# A nanobody on the helical face of a DUF86 protein

The surface this nanobody covers is built mostly from helices. It belongs to a DUF86 domain-containing protein from Actinomycetota and mixes acidic side chains with nonpolar ones. The structures and binding effects described here are a prediction model's estimates, and none has been measured.

Target sequence: MTRSNTELARDALEHFAVLHRHLERADLADETVADAVSMRLAAAIEALSRTGESFRTRVLGSEWRVMWATRNRIAHGYAYIDLEMIRSTVEHDVPEVERRLRAEIA

Starting nanobody: EVQLVESGGGLVQAGGSLGLSCSASGLTVSNNPMGWYRQAPGKQREFVARILVLGFTSYADTVKGRFTISRDNAKNTVYLQMNSLKPEDTAVYYCSSDRGGGVIYWGQGTLVTVSS

Computed backbone of the complex, before any changes:
């Protein structure tokens, strides 16, 4: 069924919540954890890709293009996922995206 | 071996503009948080600006609206555009990267002097 912008934003937040729970139990140095986290990051960005363009512009701004490029690198570069990029994104960028999504749908 | 090399510092009149560059080797600027800090004589090093992997930026309140951080991924370089400069912006400016895990890399610094 077609999901609203708010429902898609909640889907993305749930993917972020799951990746955080993985990191509570283990570290990104574990390749299985890194793969799970990377897939959840990509899934969150995919959910956001299904929102309307005006929603993305208002909430995510110009950073959306970089986010989508990151999802494509994960999806297309499966064998060559850059762990340093994933770690940096999860530690620094994801909290900012979560903050913006929560503020928008509150 | 990570190296961050700043350039572009100099003497500038109050109200003027100056652009700083930070050339990186041994790390990829598009994969790491990059930032600028500054240290005035007799003061603690303080945060100025940061750009994250996904492109989100943040600034110290004292520079917000006047300074802009950016990067050129093809040149592996980070920039700080400083406008409406004030004497209190006088400092040695350092490029930095926090790759996580508590490891922070620093450049050697470039001196910016703003005269009244």
């Amino acid at each position: 069924m077609t999901r609203s912008n708010t429902e898609l934003a909640r889907d993305a937040l749930e993917h972020f919540a799951v990746l955080h729970r993985h990191l509570e139990r283990a570290d990104l140095a574990d390749e299985t954890v890194a793969d799970a986290v990377s897939m959840r990051l990509a899934a969150a960005i995919e959910a956001l890709s299904r929102t309307g363009e005006s929603f993305r512009t208002r909430v995510l701004g110009s950073e959306w293009r970089v986010m989508w490029a990151t999802r494509n690198r994960i999806a297309h570069g499966y064998a060559y996922i850059d762990l340093e990029m994933i770690r940096s994104t999860v530690e620094h960028d994801v909290p900012e995206v979560e903050r913006r999504l929560r503020a928008e749908i509150a | 071996e990570v190296q961050l090399v700043e350039s572009g510092g100099g003497l500038v009149q109050a109200g003027g503009s100056l652009g700083l560059s930070c050339s990186a080797s041994g790390l990829t600027v598009s994969n790491n948080p990059m930032g600028w800090y500054r240290q005035a004589p007799g003061k603690q090093r303080e945060f100025v600006a940061r750009i994250l992997v996904l492109g989100f930026t943040s600034y110290a309140d004292t520079v917000k609206g006047r300074f802009t951080i950016s990067r050129d991924n093809a040149k592996n370089t980070v920039y700080l555009q400083m406008n409406s400069l004030k004497p209190e912006d006088t400092a040695v400016y350092y490029c930095s990267s926090d790759r996580g895990g508590g490891v922070i890399y620093w450049g050697q610094g470039t001196l910016v002097t703003v005269s009244s």

Numbering runs sequentially along each chain, with no antibody scheme. A "position" is always in the binder, and names such as E84 belong to the target unless marked otherwise.

At the start, CDR1 lies against D82, E84, M85 and H92, CDR2 covers D93 and its neighbours, and CDR3 reaches E84. Each trial mutates the baseline, the best design so far.

## The binding loops along E84, H92 and D93

Trial 1 changes R to Y at position 99, which forms a salt bridge with E84, and G to V at position 101, which grazes E91. Predicted affinity is much lower. No reliable pose emerges, possibly because tyrosine cannot replace the charge pairing.

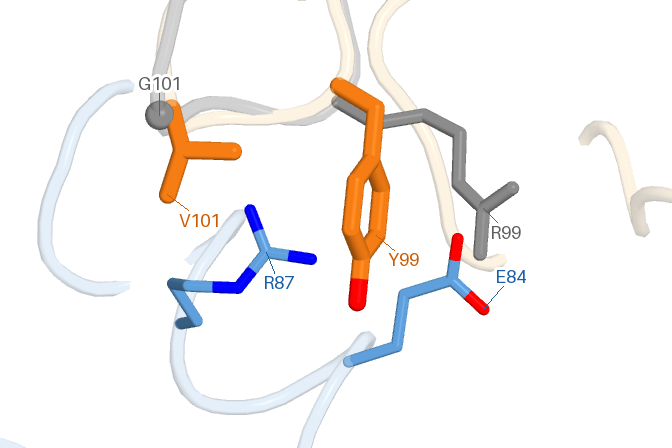
R to Y at 99 and G to V at 101 near E84 and R87, overlaid on the baseline pose, with old side chains gray, new ones orange and target residues blue. Only one of the repeated predictions is pictured each time, with dashes for its possible hydrogen bonds; some don't hold up in repeat predictions, and the text doesn't count them.

Trial 2 takes F to V at position 56, R to Q at 99 and G to E at 101. The phenylalanine rests on E63, E96, V97 and R100, while the other two meet E84 and E91 as before. The modelled interaction gets far weaker. Its geometry is uncertain, but a lost ring, a lost salt bridge and an acid near E91 could each contribute.

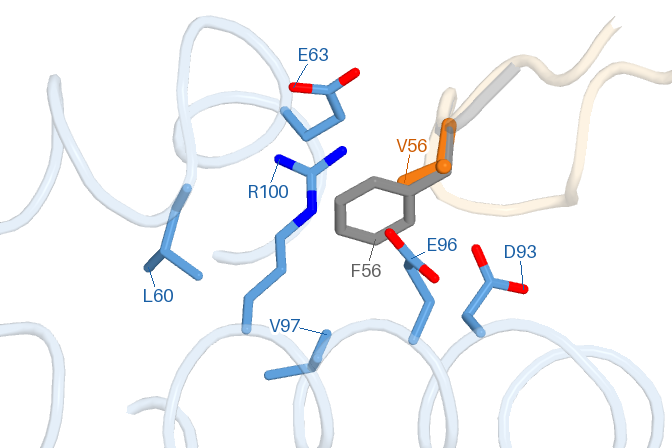
F to V at 56 near E96, V97 and R100, overlaid on the baseline pose.

Trial 3 makes L to I at position 52, which lies against H92 and D93, and V to L at 53, whose backbone hydrogen-bonds to D93. Predicted affinity falls sharply. The model cannot place the binder confidently, suggesting that shape matters here even when the chemistry is conserved.

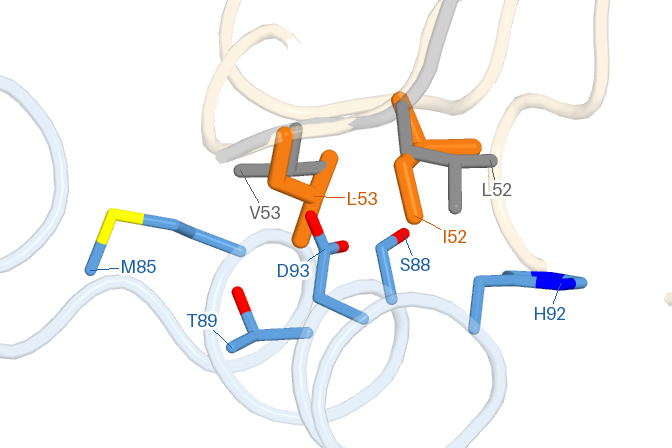
L to I at 52 and V to L at 53 near H92 and D93, overlaid on the baseline pose.

In trial 4, N goes to Y at position 31 and P to N at 33. The asparagine hydrogen-bonds to D82 and touches M85, and the proline rests on H92. The result is a much weaker modelled interaction, with no dependable pose. Tyrosine may be too bulky to reproduce the short polar contact.

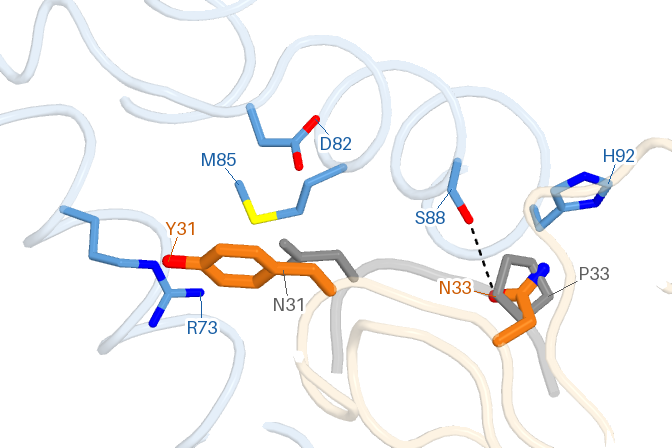
N to Y at 31 and P to N at 33 near D82, M85 and H92.

Trial 5 combines L to D at position 52, V to A at 53 and G to Y at 101, residues that meet H92, D93 and, lightly, E91. Predicted affinity is far lower. The pose is unresolved, though repulsion between the new aspartate and D93 is plausible.

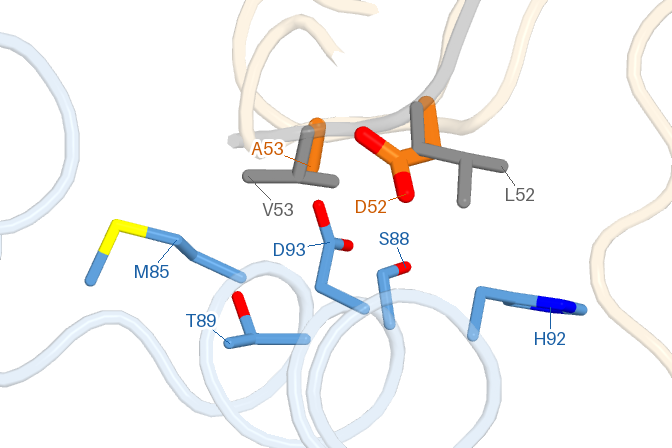
L to D at 52 and V to A at 53 near H92 and D93, overlaid on the baseline pose.

Trial 6 pairs N to W at position 31, beside D82 and M85, with G to R at 55, which brushes E63 and D93. The modelled interaction weakens greatly. No convincing complex forms, perhaps because neither site has room for so large a side chain.

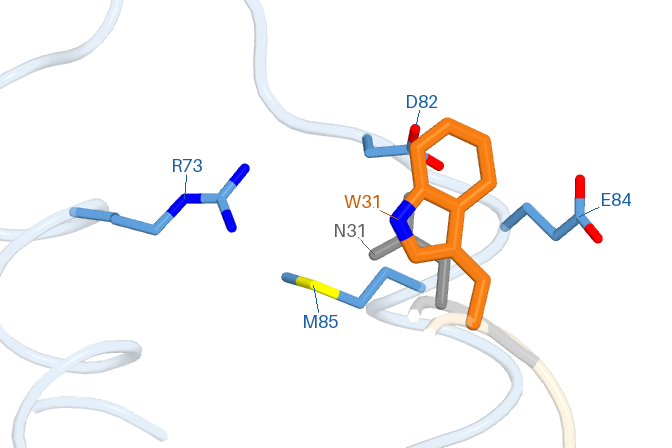
N to W at 31 near R73, D82 and M85.

## The patch around M67 and V97, and the CDR1 edge

Trial 7 changes N to Y at position 32, which touches and hydrogen-bonds to E84, and L to F at 54, which contacts M67, T70, T89 and D93. Predicted affinity is higher, and this design becomes the baseline. The tyrosine stays against E84 but bonds to D82. The phenylalanine keeps the leucine's contacts and adds V97, probably filling this largely nonpolar patch better. Either mutation could carry the gain.

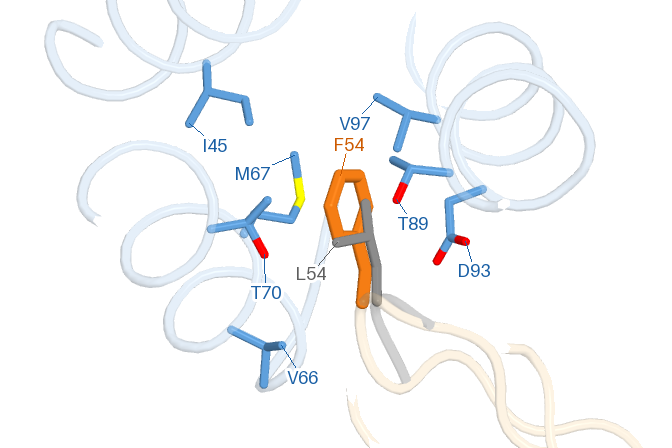
L to F at 54 among M67, T70, T89 and V97.

Trial 8 makes P to A at position 33, against H92, and F to L at 56, against E63, E96, V97 and R100. The modelled interaction gets stronger, so both mutations are carried forward. Alanine retains H92 and adds a backbone hydrogen bond to S88, plausibly because it has the amide hydrogen that proline lacks. Leucine sits on L60, E96 and R100. Elsewhere, position 32 bonds to E84, 52 reaches E96 and 54 reaches I45, so the benefit may be spread out.

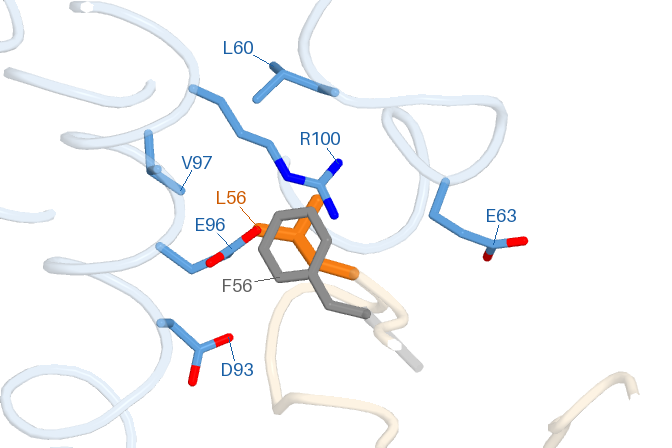
F to L at 56 near L60, E96 and R100.

Trial 9 introduces N to R at position 31, V to Q at 53 and L to H at 56. In this baseline, position 31 bonds to R73 and D82, 53 meets M85 and D93, and 56 lies on L60, E96 and R100. Predicted affinity drops steeply, leaving no trustworthy pose. An arginine facing R73 is one possible cause.

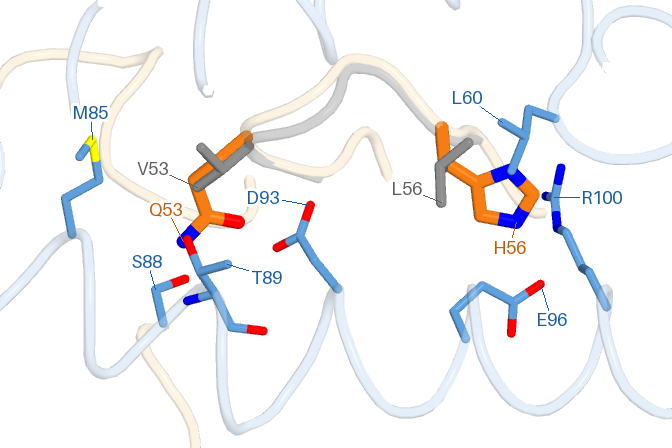
V to Q at 53 and L to H at 56 near M85, D93 and R100, overlaid on the baseline pose.

Trial 10 changes G to I at position 55, which skims E63 and V66, and T to D at 57, which makes a backbone hydrogen bond to R100. The modelled interaction is much weaker and its pose uncertain. As in trial 6, the loop may need glycine's small size or flexibility.

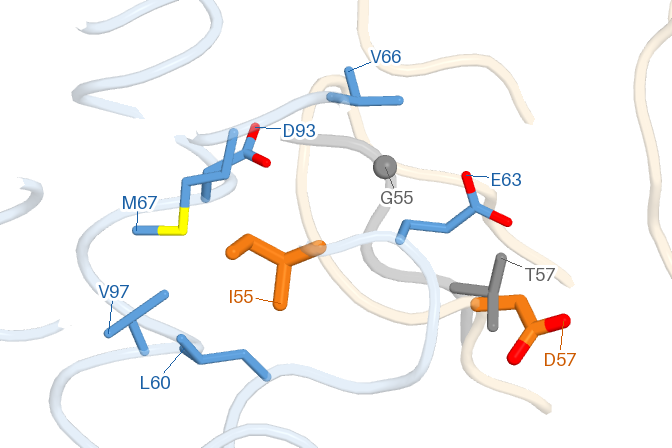
G to I at 55 and T to D at 57, with E63, V66 and M67.

## The polar contacts from R73 to H92

Trial 11 makes Y to F at position 32, L to I at 52 and R to H at 99. Positions 32 and 99 hold E84 by a hydrogen bond and a salt bridge, while 52 touches H92, D93 and E96. Predicted affinity is much lower. Isoleucine keeps those contacts, but phenylalanine loses the hydrogen bond and histidine offers only a hydrogen bond in place of the salt bridge. A looser hold on E84 is a likely cause, although CDR2 also sheds contacts and the binder's D98 nears the like-charged E91.

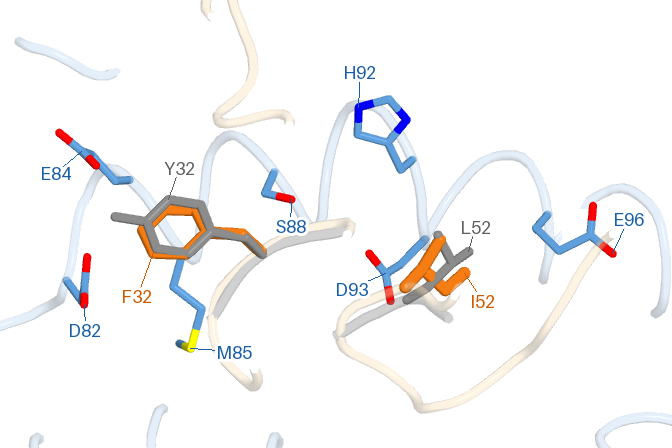
Y to F at 32 and L to I at 52 near E84, H92 and D93.

Trial 12 takes A to H at position 33, beside S88 and H92, F to R at 54, in the M67 patch, and R to Y at 99, paired with E84. The modelled interaction gets far weaker. The binder finds no settled placement, and forcing a charge into the nonpolar patch may be part of the reason.

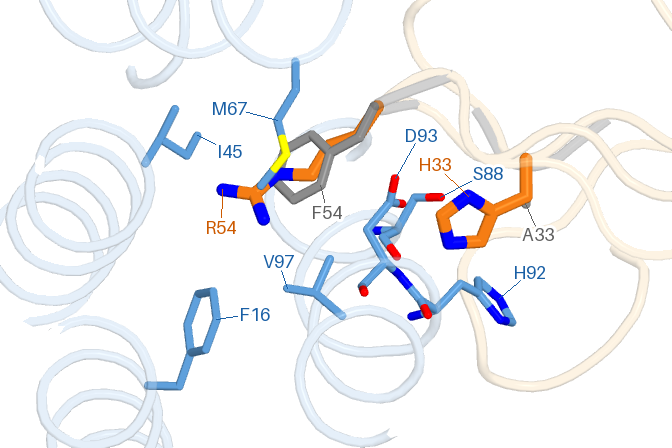
A to H at 33 and F to R at 54 near H92, M67 and V97, overlaid on the baseline pose.

Trial 13 combines N to R at position 31, bonded to R73 and D82, F to N at 54, against M67 and V97, and G to E at 100, just reaching R87, E91 and H92. A large fall in predicted affinity follows, without a credible pose. Asparagine would presumably leave much of the ring's space empty.

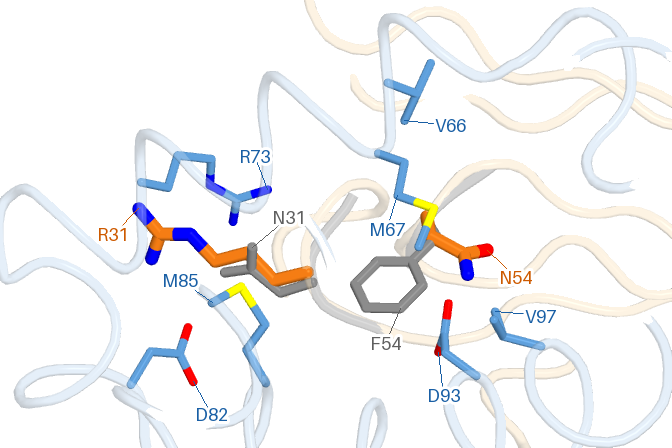
N to R at 31 and F to N at 54 near R73, M67 and V97, overlaid on the baseline pose.

Trial 14 changes N to Q at position 31 and D to P at 98. The asparagine bonds to R73 and D82, and the aspartate to H92 and, through the backbone, S88. The modelled interaction is far weaker. Glutamine stays on M85 but loses both hydrogen bonds, perhaps because it is too long. Proline keeps H92, now with a backbone bond, but loses S88, and position 32 no longer bonds to E84.

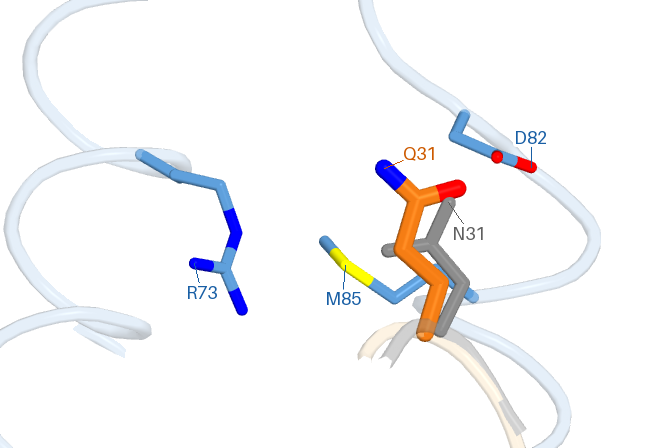
N to Q at 31 near R73, D82 and M85.

## CDR2 and its neighbours along D93, E96 and R100

Trial 15 makes L to E at position 52, against H92, D93 and E96, and G to P at 101, which has a backbone hydrogen bond to E91. Predicted affinity is far lower, and the docking is unreliable. Glutamate would face acidic neighbours, while proline cannot donate a backbone hydrogen bond.

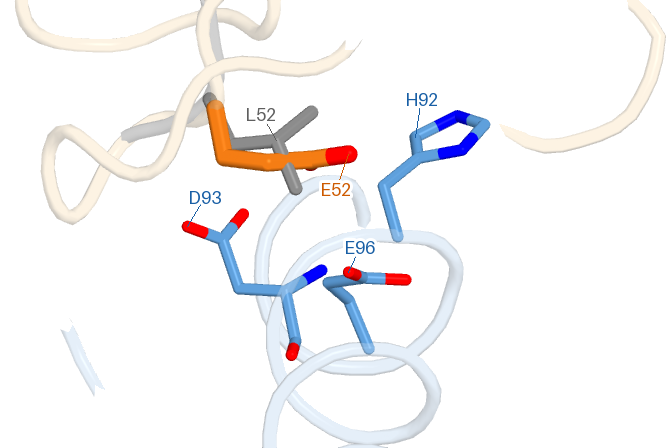
L to E at 52 near H92, D93 and E96, overlaid on the baseline pose.

Trial 16 pairs S to D at position 30, which grazes R73, with L to H at 56, on L60, E96 and R100. The modelled interaction weakens sharply, with no clear pose to explain why. Histidine at 56 also appears in trial 9, but is never tested alone.

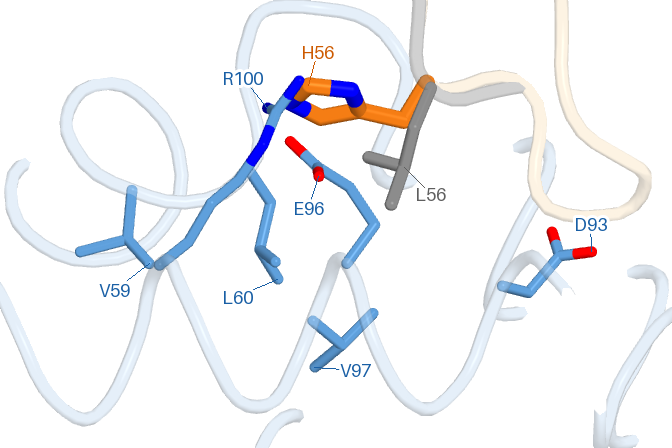
L to H at 56 near L60, E96 and R100, overlaid on the baseline pose.

Trial 17 changes L to Y at position 56, T to F at 57 and G to S at 101. The leucine lies on L60, E96 and R100, and the other two make backbone bonds to R100 and E91, respectively. Predicted affinity is about the same, so the baseline stays. Tyrosine adds E63 and a hydrogen bond to the L60 backbone, and serine keeps the E91 bond. However, position 57 has no steady contact, 52 loses E96 and 54 loses I45, so gains and losses may cancel.

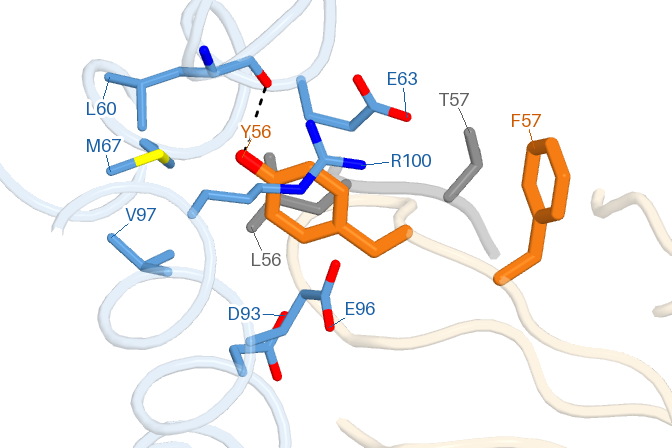
L to Y at 56 and T to F at 57 near L60, E63 and R100.

Trial 18 makes L to T at position 52, V to H at 53 and L to F at 56. The old residues touch H92, D93 and E96 from 52, M85 and D93 from 53, and L60, E96 and R100 from 56. The modelled interaction gets stronger, and all three mutations are kept.

Threonine adds a hydrogen bond to D93, histidine bonds to T70 and T89, and phenylalanine spans E63, D93, E96, V97 and R100. Position 32 also settles against D82 and M85. Together these apparently outweigh the lost contacts of position 32 with E84 (its hydrogen bond), 54 with I45 and 57 with R100, as well as the binder's D98 approaching E91.

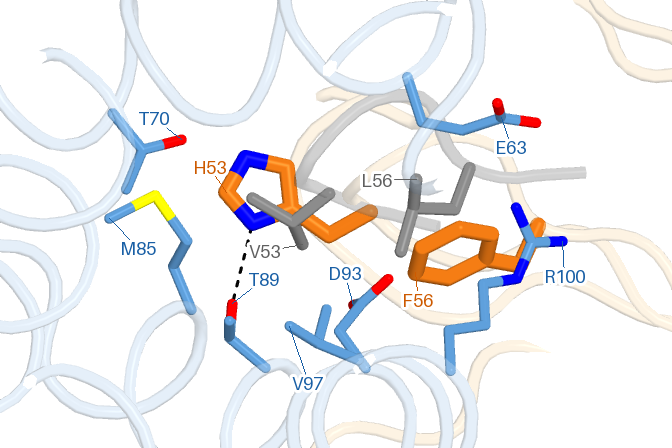
V to H at 53 and L to F at 56 near T70, T89, V97 and R100.

## The whole interface

The trial 18 design is the best overall, with a confidently modelled interface and much higher predicted affinity than the start. It carries the binder residues Y32, A33, T52, H53 and F54, while position 56 has returned to phenylalanine.

Final nanobody: EVQLVESGGGLVQAGGSLGLSCSASGLTVSNYAMGWYRQAPGKQREFVARITHFGFTSYADTVKGRFTISRDNAKNTVYLQMNSLKPEDTAVYYCSSDRGGGVIYWGQGTLVTVSS

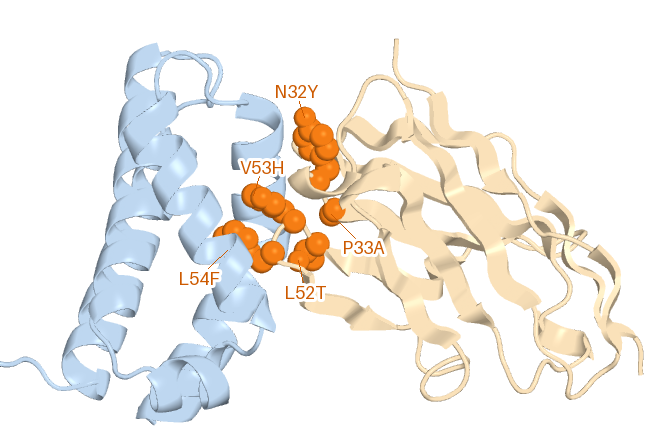
The final complex, with the target pale blue, the binder pale orange and side chains that differ from the start as orange spheres.

Every trial changes several residues, so individual preferences are inferences. In CDR2, the predictions favor phenylalanine at 54 against M67 and V97, and a sizeable nonpolar or aromatic side chain at 56 (F, L or Y). Beside these, they favor uncharged hydrogen-bonding partners: threonine at 52 for D93, and histidine at 53 for T70 and T89.

In CDR1 and CDR3, they favor asparagine at 31 near R73, tyrosine at 32 for D82, alanine at 33 for the backbone bond to S88, aspartate at 98 against H92, and arginine at 99 for the salt bridge to E84.

They argue against acids at 52, arginine or asparagine at 54, histidine at 56, longer side chains at 31, and giving up the positive charge at 99. Glycine at 55 and a small residue at 101 are also the safer predicted choices.